# Editing a nanobody against the serine-protein kinase RsbW

The target was the serine-protein kinase RsbW from Desulfovibrionaceae.

Target sequence: MDEVVVLRLSNQLPELDRLAEAVEAFGERHGFPRKTVYQLRLVLDELLTNVISYGFSDNKDHEIEVEIRLAGSQLQFRIEDDAAPFDPLRVDSPDLTTTVEDRAIGGLGIHLVRKLMDSVHYERRDDKNRLFLEKTIS

Starting nanobody, numbered sequentially rather than by an antibody scheme: QLQLVESGGGLVQAGGSLRLSCTASGSADYMGWFRQGPGKEREFVAVIDYYGDFTYYVDSVKGRFTISRDNAKNTLYLQMNSLKSEDTAVYYCAARRTLSSREVYWGKGTRVTVSS

All structures and outcomes described here were predicted by computation, and none was measured in an experiment.

## The loops around target Tyr38 and Leu42

The first design made three edits to the binder: tyrosine 30 to phenylalanine in CDR1, aspartate 49 to serine in CDR2 and arginine 96 to glutamine in CDR3. Tyr30 had touched target Leu42 and Ile105, Asp49 had touched Leu42, and Arg96 had lain against Ile105 while forming a salt bridge with target Asp45.

The combination was predicted to be harmless but no better, so the starting design stayed. Phe30 kept only Ile105, the other two new residues hardly reached the target, and the salt bridges to target Asp45 and Lys35 disappeared. The contacts did not explain why these losses cost so little.

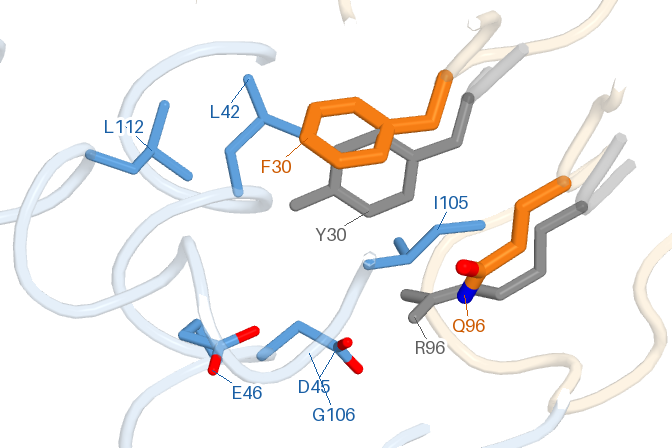
Tyrosine 30 to phenylalanine and arginine 96 to glutamine near target Leu42, Asp45 and Ile105, with old side chains gray, new ones orange and target residues blue. Here and below, any dashes link polar atoms that lie close in one sampled model; only those that persist from model to model count as bonds in the text.

The next design changed tyrosine 51 to aspartate in CDR2, with leucine 99 to valine and arginine 102 to glutamine in CDR3. Tyr51 had rested on target Lys35 and Tyr38, and Leu99 on target Tyr38, Arg41 and Leu42. Arg102 had made a salt bridge to target Asp45 and a hydrogen bond to Thr49.

It ranked worse than the start and could not be placed reliably on the target. Shrinking two packing residues and removing a charge may have cost too much along one helix.

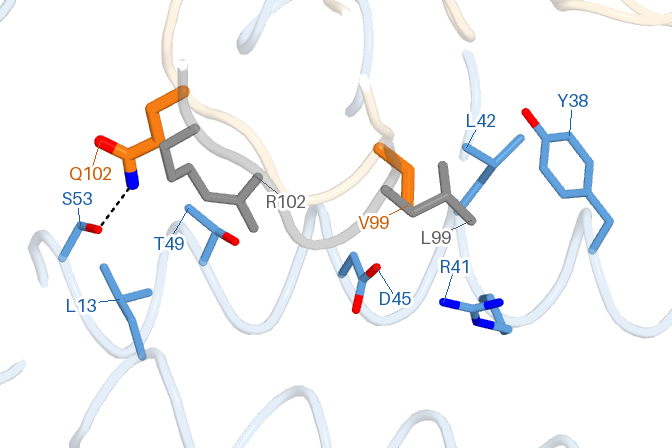
Arginine 102 to glutamine and leucine 99 to valine beside target Tyr38, Leu42, Asp45 and Thr49.

Another design combined aspartate 49 to glycine, tyrosine 51 to phenylalanine and tyrosine 56 to asparagine. Asp49 had met target Leu42, and Tyr51 target Lys35 and Tyr38. Tyr56, at the far end of CDR2, had covered target Pro94, Leu108 and His111.

The modelled interaction got weaker than the start's, and no dependable pose emerged. Asparagine was plausibly too small and polar to replace the ring, though the glycine could also have loosened the loop.

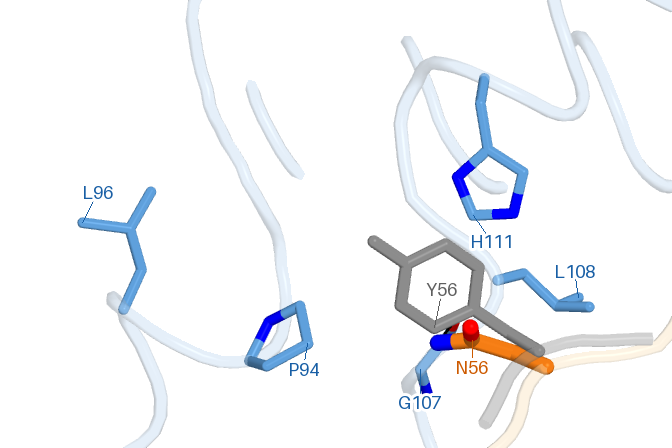
Tyrosine 56 to asparagine, with target Pro94, Leu96, Leu108 and His111.

Tyrosine 51 to histidine, phenylalanine 54 to valine and leucine 99 to tyrosine came next. Tyr51 and Leu99 had both touched target Tyr38, while Phe54 in CDR2 had sat among target Leu108, His111, Leu112 and Lys115.

These edits were predicted to impair binding, leaving the start as the best design so far. The pose was uncertain. Valine may have underfilled the space around position 54, but its effect could not be separated from the others.

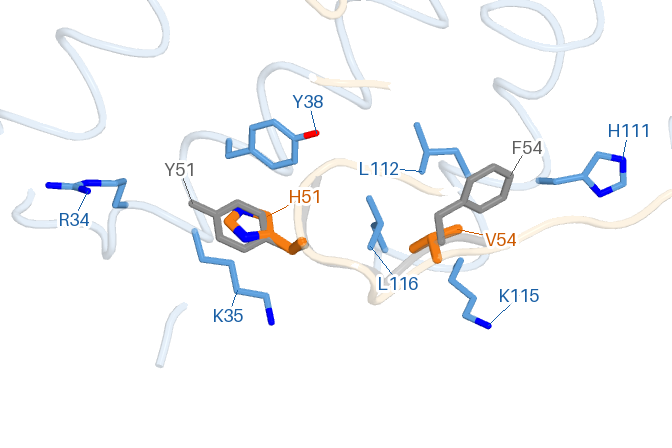
Phenylalanine 54 to valine and tyrosine 51 to histidine, laid onto the earlier pose near target Lys35, Tyr38, His111 and Leu112.

The following design paired tyrosine 30 to valine with glutamate 103 to tyrosine. Tyr30 had spanned target Leu42 and Ile105, whereas Glu103 in CDR3 had made no lasting contact.

The pair was predicted to improve binding, and this became the best design so far. Val30 touched only Ile105, and Tyr103 found no steady partner. Nearby, binder Asp29 gained a hydrogen bond to target Tyr38, and binder Asp49 settled against the same ring. The smaller valine may have let its neighbors approach, or losing a negative charge may have suited this acidic part of the target.

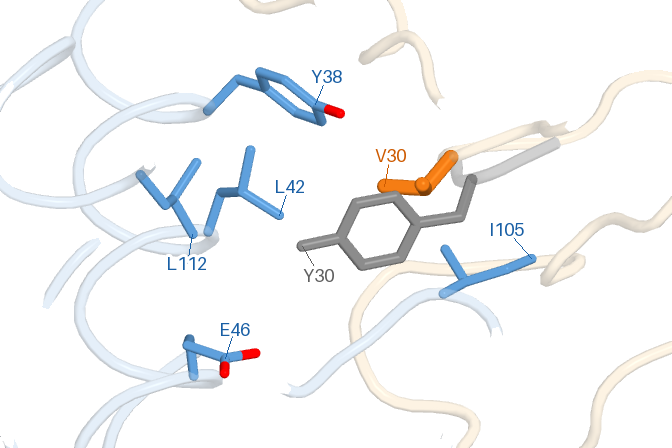
Tyrosine 30 to valine near target Tyr38, Leu42 and Ile105.

On that background, aspartate 29 to proline was tried alone in CDR1. Asp29 had leaned on target Tyr38 and hydrogen-bonded to it.

The modelled interaction got stronger, and the proline was carried forward. Pro29 only grazed target Tyr38 and Leu42, but the nanobody shifted. Binder Thr98 now met target Asp45 and Glu46, and framework Phe44 reached target Ile105, while a few other contacts with that target loop lapsed. Proline restricts the backbone, so the benefit probably came from loop shape and overall seating.

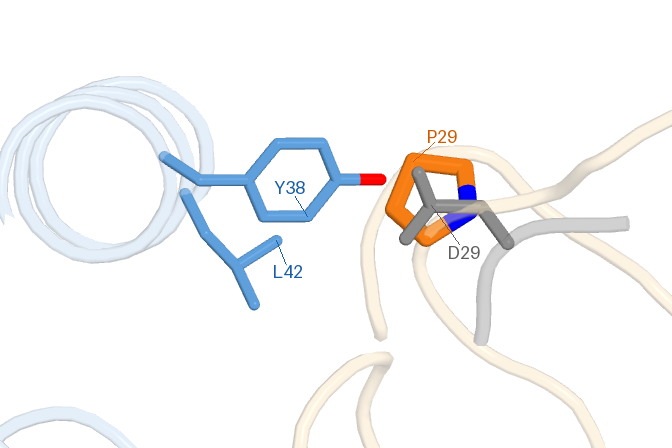
Aspartate 29 to proline beside target Tyr38 and Leu42.

The next design changed proline 29 to asparagine, tyrosine 51 to phenylalanine and tyrosine 103 to glutamate. Pro29 had brushed target Tyr38 and Leu42, Tyr51 had lain on target Lys35 and Tyr38, and Tyr103 had lacked a steady contact.

It ranked far worse than the best design so far and was dropped. Asn29 hydrogen-bonded to Tyr38 and Phe51 kept both partners, but the pose moved, and binder Thr98 and Phe44 lost their recently gained contacts. This fitted the idea that proline supported a favorable seating, although the other edits could have contributed.

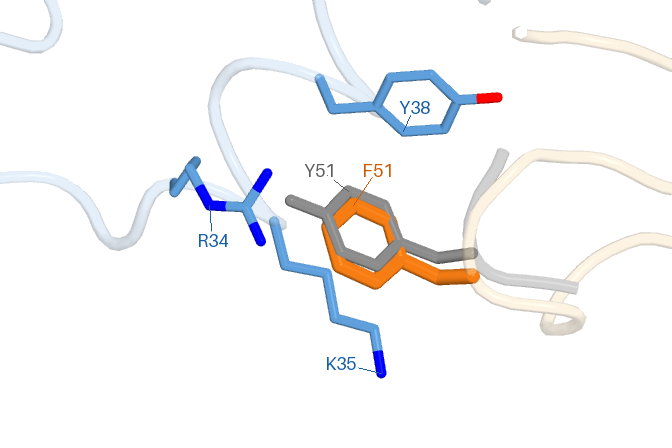
Tyrosine 51 to phenylalanine, with target Arg34, Lys35 and Tyr38.

Tyrosine 50 to valine, aspartate 53 to tyrosine and threonine 98 to serine were then made together. Tyr50 had touched target Tyr38, and Thr98 target Asp45 and Glu46. Asp53 had formed a salt bridge with target Lys35, a hydrogen bond with Gln39 and a contact with Leu116.

The set was predicted to diminish binding sharply and was not kept. No reliable complex was obtained. Losing the aspartate's polar pairings was one plausible cause, and trimming two packing side chains was another.

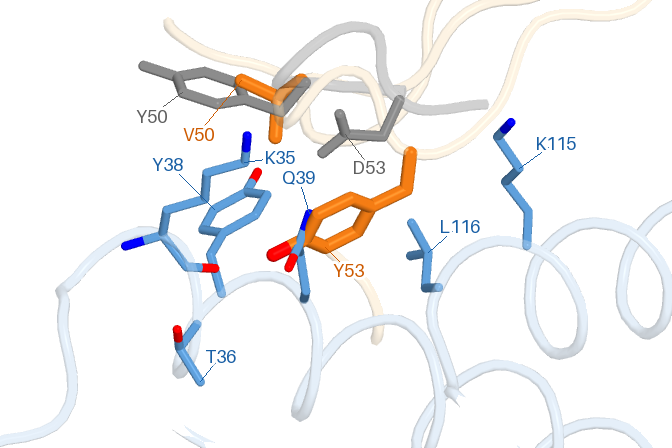
Aspartate 53 to tyrosine and tyrosine 50 to valine, laid onto the earlier pose near target Lys35, Tyr38 and Gln39.

## CDR3 near target Ile105, and the edge of CDR1

A design confined to CDR3 changed arginine 96 to methionine, arginine 102 to lysine and valine 104 to tyrosine. By now neither arginine paired with target Asp45. Arg96 touched only target Ile105, Arg102 was hydrogen-bonded to target Tyr54, and Val104 had no stable contact.

These edits were predicted to boost binding and gave the new best design so far. Tyr104 lay against Ile105 and hydrogen-bonded to its backbone, Lys102 rested on target Ser53 and Tyr54, and Met96 made no steady contact. Binder Val30 also gained target Leu42, and binder Tyr56 gained target Pro94. Tyrosine offers both a broad ring and a hydroxyl, making it an appealing explanation, but it was never tested alone.

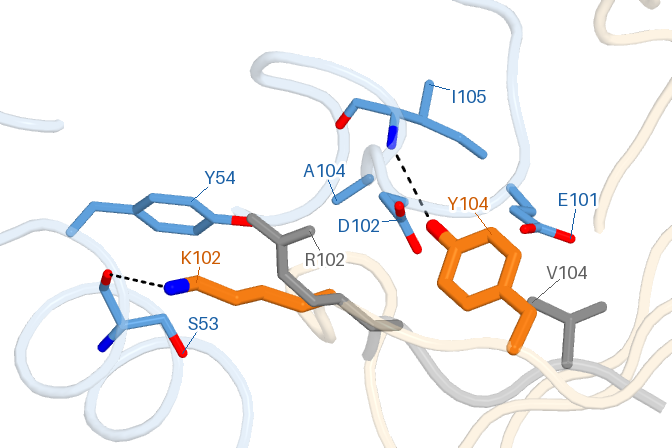
Arginine 102 to lysine and valine 104 to tyrosine beside target Ser53, Tyr54 and Ile105.

Alanine 28 to serine followed, at a CDR1 position that had no steady contact with the target. The design ranked about the same, and alanine stayed. Serine found no partner either, so its hydroxyl presumably lay too far out to matter.

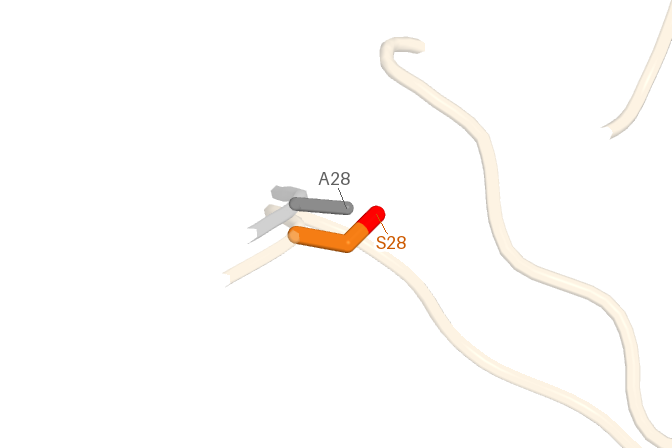
Alanine 28 to serine, with no target residue close enough to draw.

## The surface around target Glu46, Leu108 and Leu112

The next design combined phenylalanine 54 to threonine with leucine 99 to valine. Phe54 had covered target Leu108, His111, Leu112 and Lys115. Leu99 had moved since the start and now sat among target Glu46, Leu108, Gly109 and Leu112, with its backbone hydrogen-bonded to Glu46.

The modelled interaction got much weaker, and both edits were discarded. Thr54 reached only Leu112 and Lys115, while Val99 kept the backbone bond but packed against Leu108 alone. The two shorter, beta-branched side chains probably left this largely hydrophobic surface poorly covered.

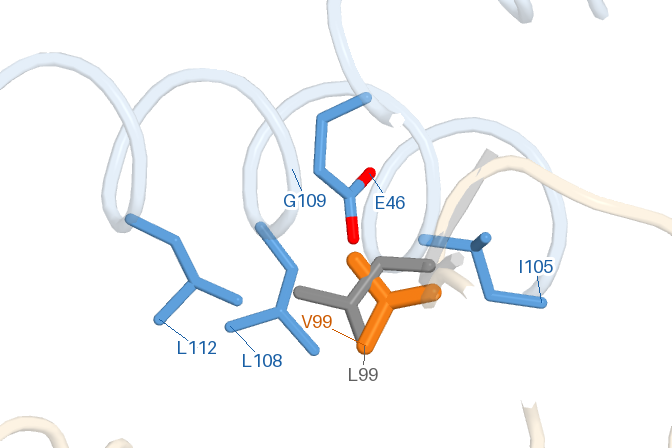
Leucine 99 to valine among target Glu46, Leu108, Gly109 and Leu112.

Leucine 99 to lysine was then paired with tyrosine 104 to glutamine. Leu99 had filled that same site by target Leu108 and Leu112, and Tyr104 had held target Ile105.

The pair was predicted to be very harmful and was set aside, with no trustworthy pose to inspect. Burying a charge among leucines would likely be costly, and glutamine would lack the ring that had covered Ile105.

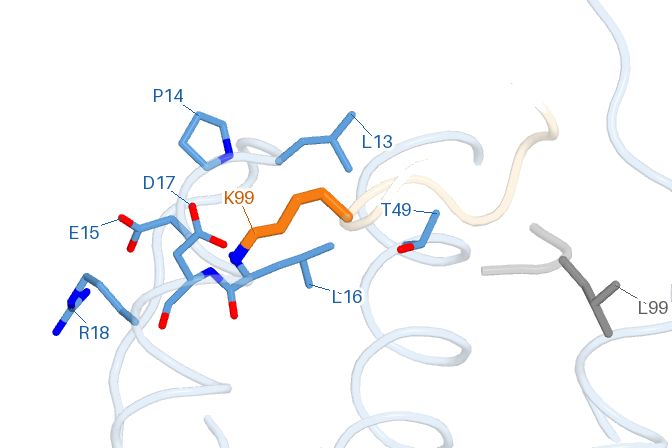
Leucine 99 to lysine, laid onto the earlier pose, with target Leu16, Asp17 and Thr49.

Another design changed tyrosine 51 to tryptophan and serine 100 to asparagine. Tyr51 had contacted target Lys35 and Tyr38. Ser100 in CDR3 had touched target Thr49 and Asn50, hydrogen-bonding to target Glu46 through its side chain and to Glu46 and Tyr54 through its backbone.

This ranked worse, so the best design so far was unchanged. Both new residues kept the old contacts, and Asn100 even added a hydrogen bond to the backbone of Glu46. The contacts did not account for the decline.

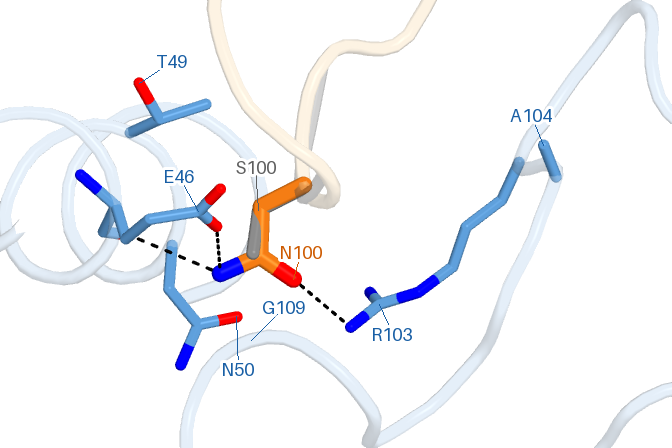
Serine 100 to asparagine near target Glu46, Thr49 and Asn50.

Tyrosine 56 to phenylalanine was tested alone, where the old ring had lain across target Pro94, Leu96 and Leu108. Predicted binding was essentially unchanged, and tyrosine was retained. Phe56 met the same residues, suggesting that the ring did the work and the hydroxyl was dispensable.

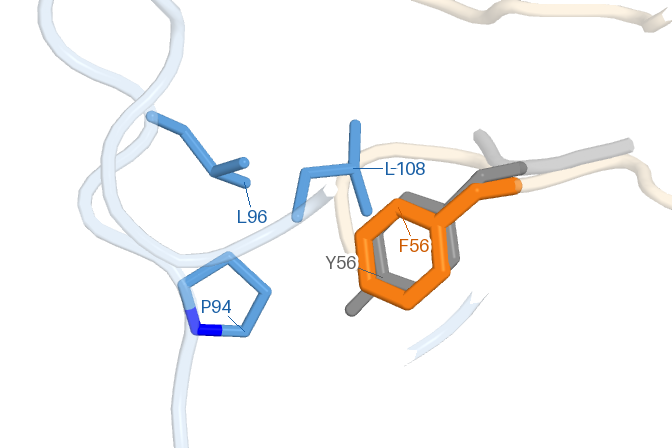
Tyrosine 56 to phenylalanine beside target Pro94, Leu96 and Leu108.

Phenylalanine 54 to methionine was also made alone, replacing the ring that had sat against target Leu108, His111, Leu112 and Lys115.

The edit was predicted to impair binding and was not adopted. Met54 touched only Leu112, and binder Val30, Phe44 and Tyr56 also lost some packing. Hydrophobicity alone was apparently not enough here, as a flexible chain covered less than the flat ring. That reading also fitted the valine and threonine designs.

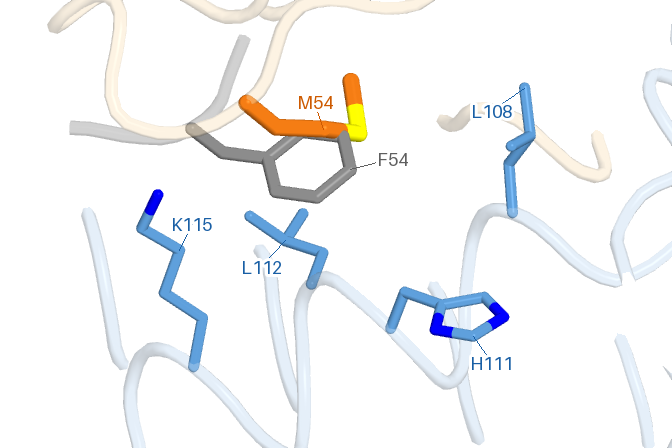
Phenylalanine 54 to methionine, with target Leu108, His111, Leu112 and Lys115.

## The whole interface

The best design overall ranked far better than the start and had a confidently predicted interface. It carried aspartate 29 to proline, tyrosine 30 to valine, arginine 96 to methionine, arginine 102 to lysine, glutamate 103 to tyrosine and valine 104 to tyrosine.

Final sequence: QLQLVESGGGLVQAGGSLRLSCTASGSAPVMGWFRQGPGKEREFVAVIDYYGDFTYYVDSVKGRFTISRDNAKNTLYLQMNSLKSEDTAVYYCAAMRTLSSKYYYWGKGTRVTVSS

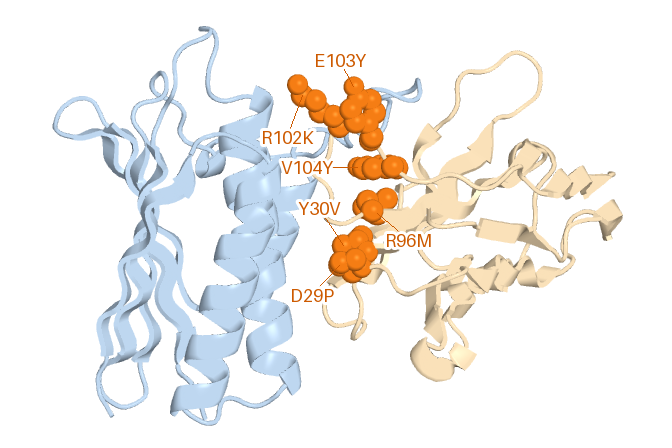
The final complex, with the target pale blue, the binder pale orange and side chains that differ from the start as orange spheres.

The predictions favored full hydrophobic coverage of the target around Leu108 and Leu112. On the binder, that meant phenylalanine at 54, leucine at 99 and either tyrosine or phenylalanine at 56. Target Ile105 was held by binder Phe34, Phe44 and Tyr104. In CDR1, proline was favored at 29, probably for its backbone shape, next to a compact valine at 30.

Polar contacts completed the favored interface. Binder Asp53 paired with target Lys35 and Gln39, and binder Arg97 with target Asp17 and Asp45, while binder Thr98, Leu99 and Ser100 gathered around target Glu46. Binder Tyr50 and Tyr51 lay on target Tyr38, and every design that replaced Tyr51 ranked worse, though always with other edits present.

The predictions disfavored losing the ring at binder position 54. With less certainty, because the edits came in groups, they also argued against a shorter, charged or aromatic residue at 99, and against giving up the acid at 53 or the tyrosine at 104.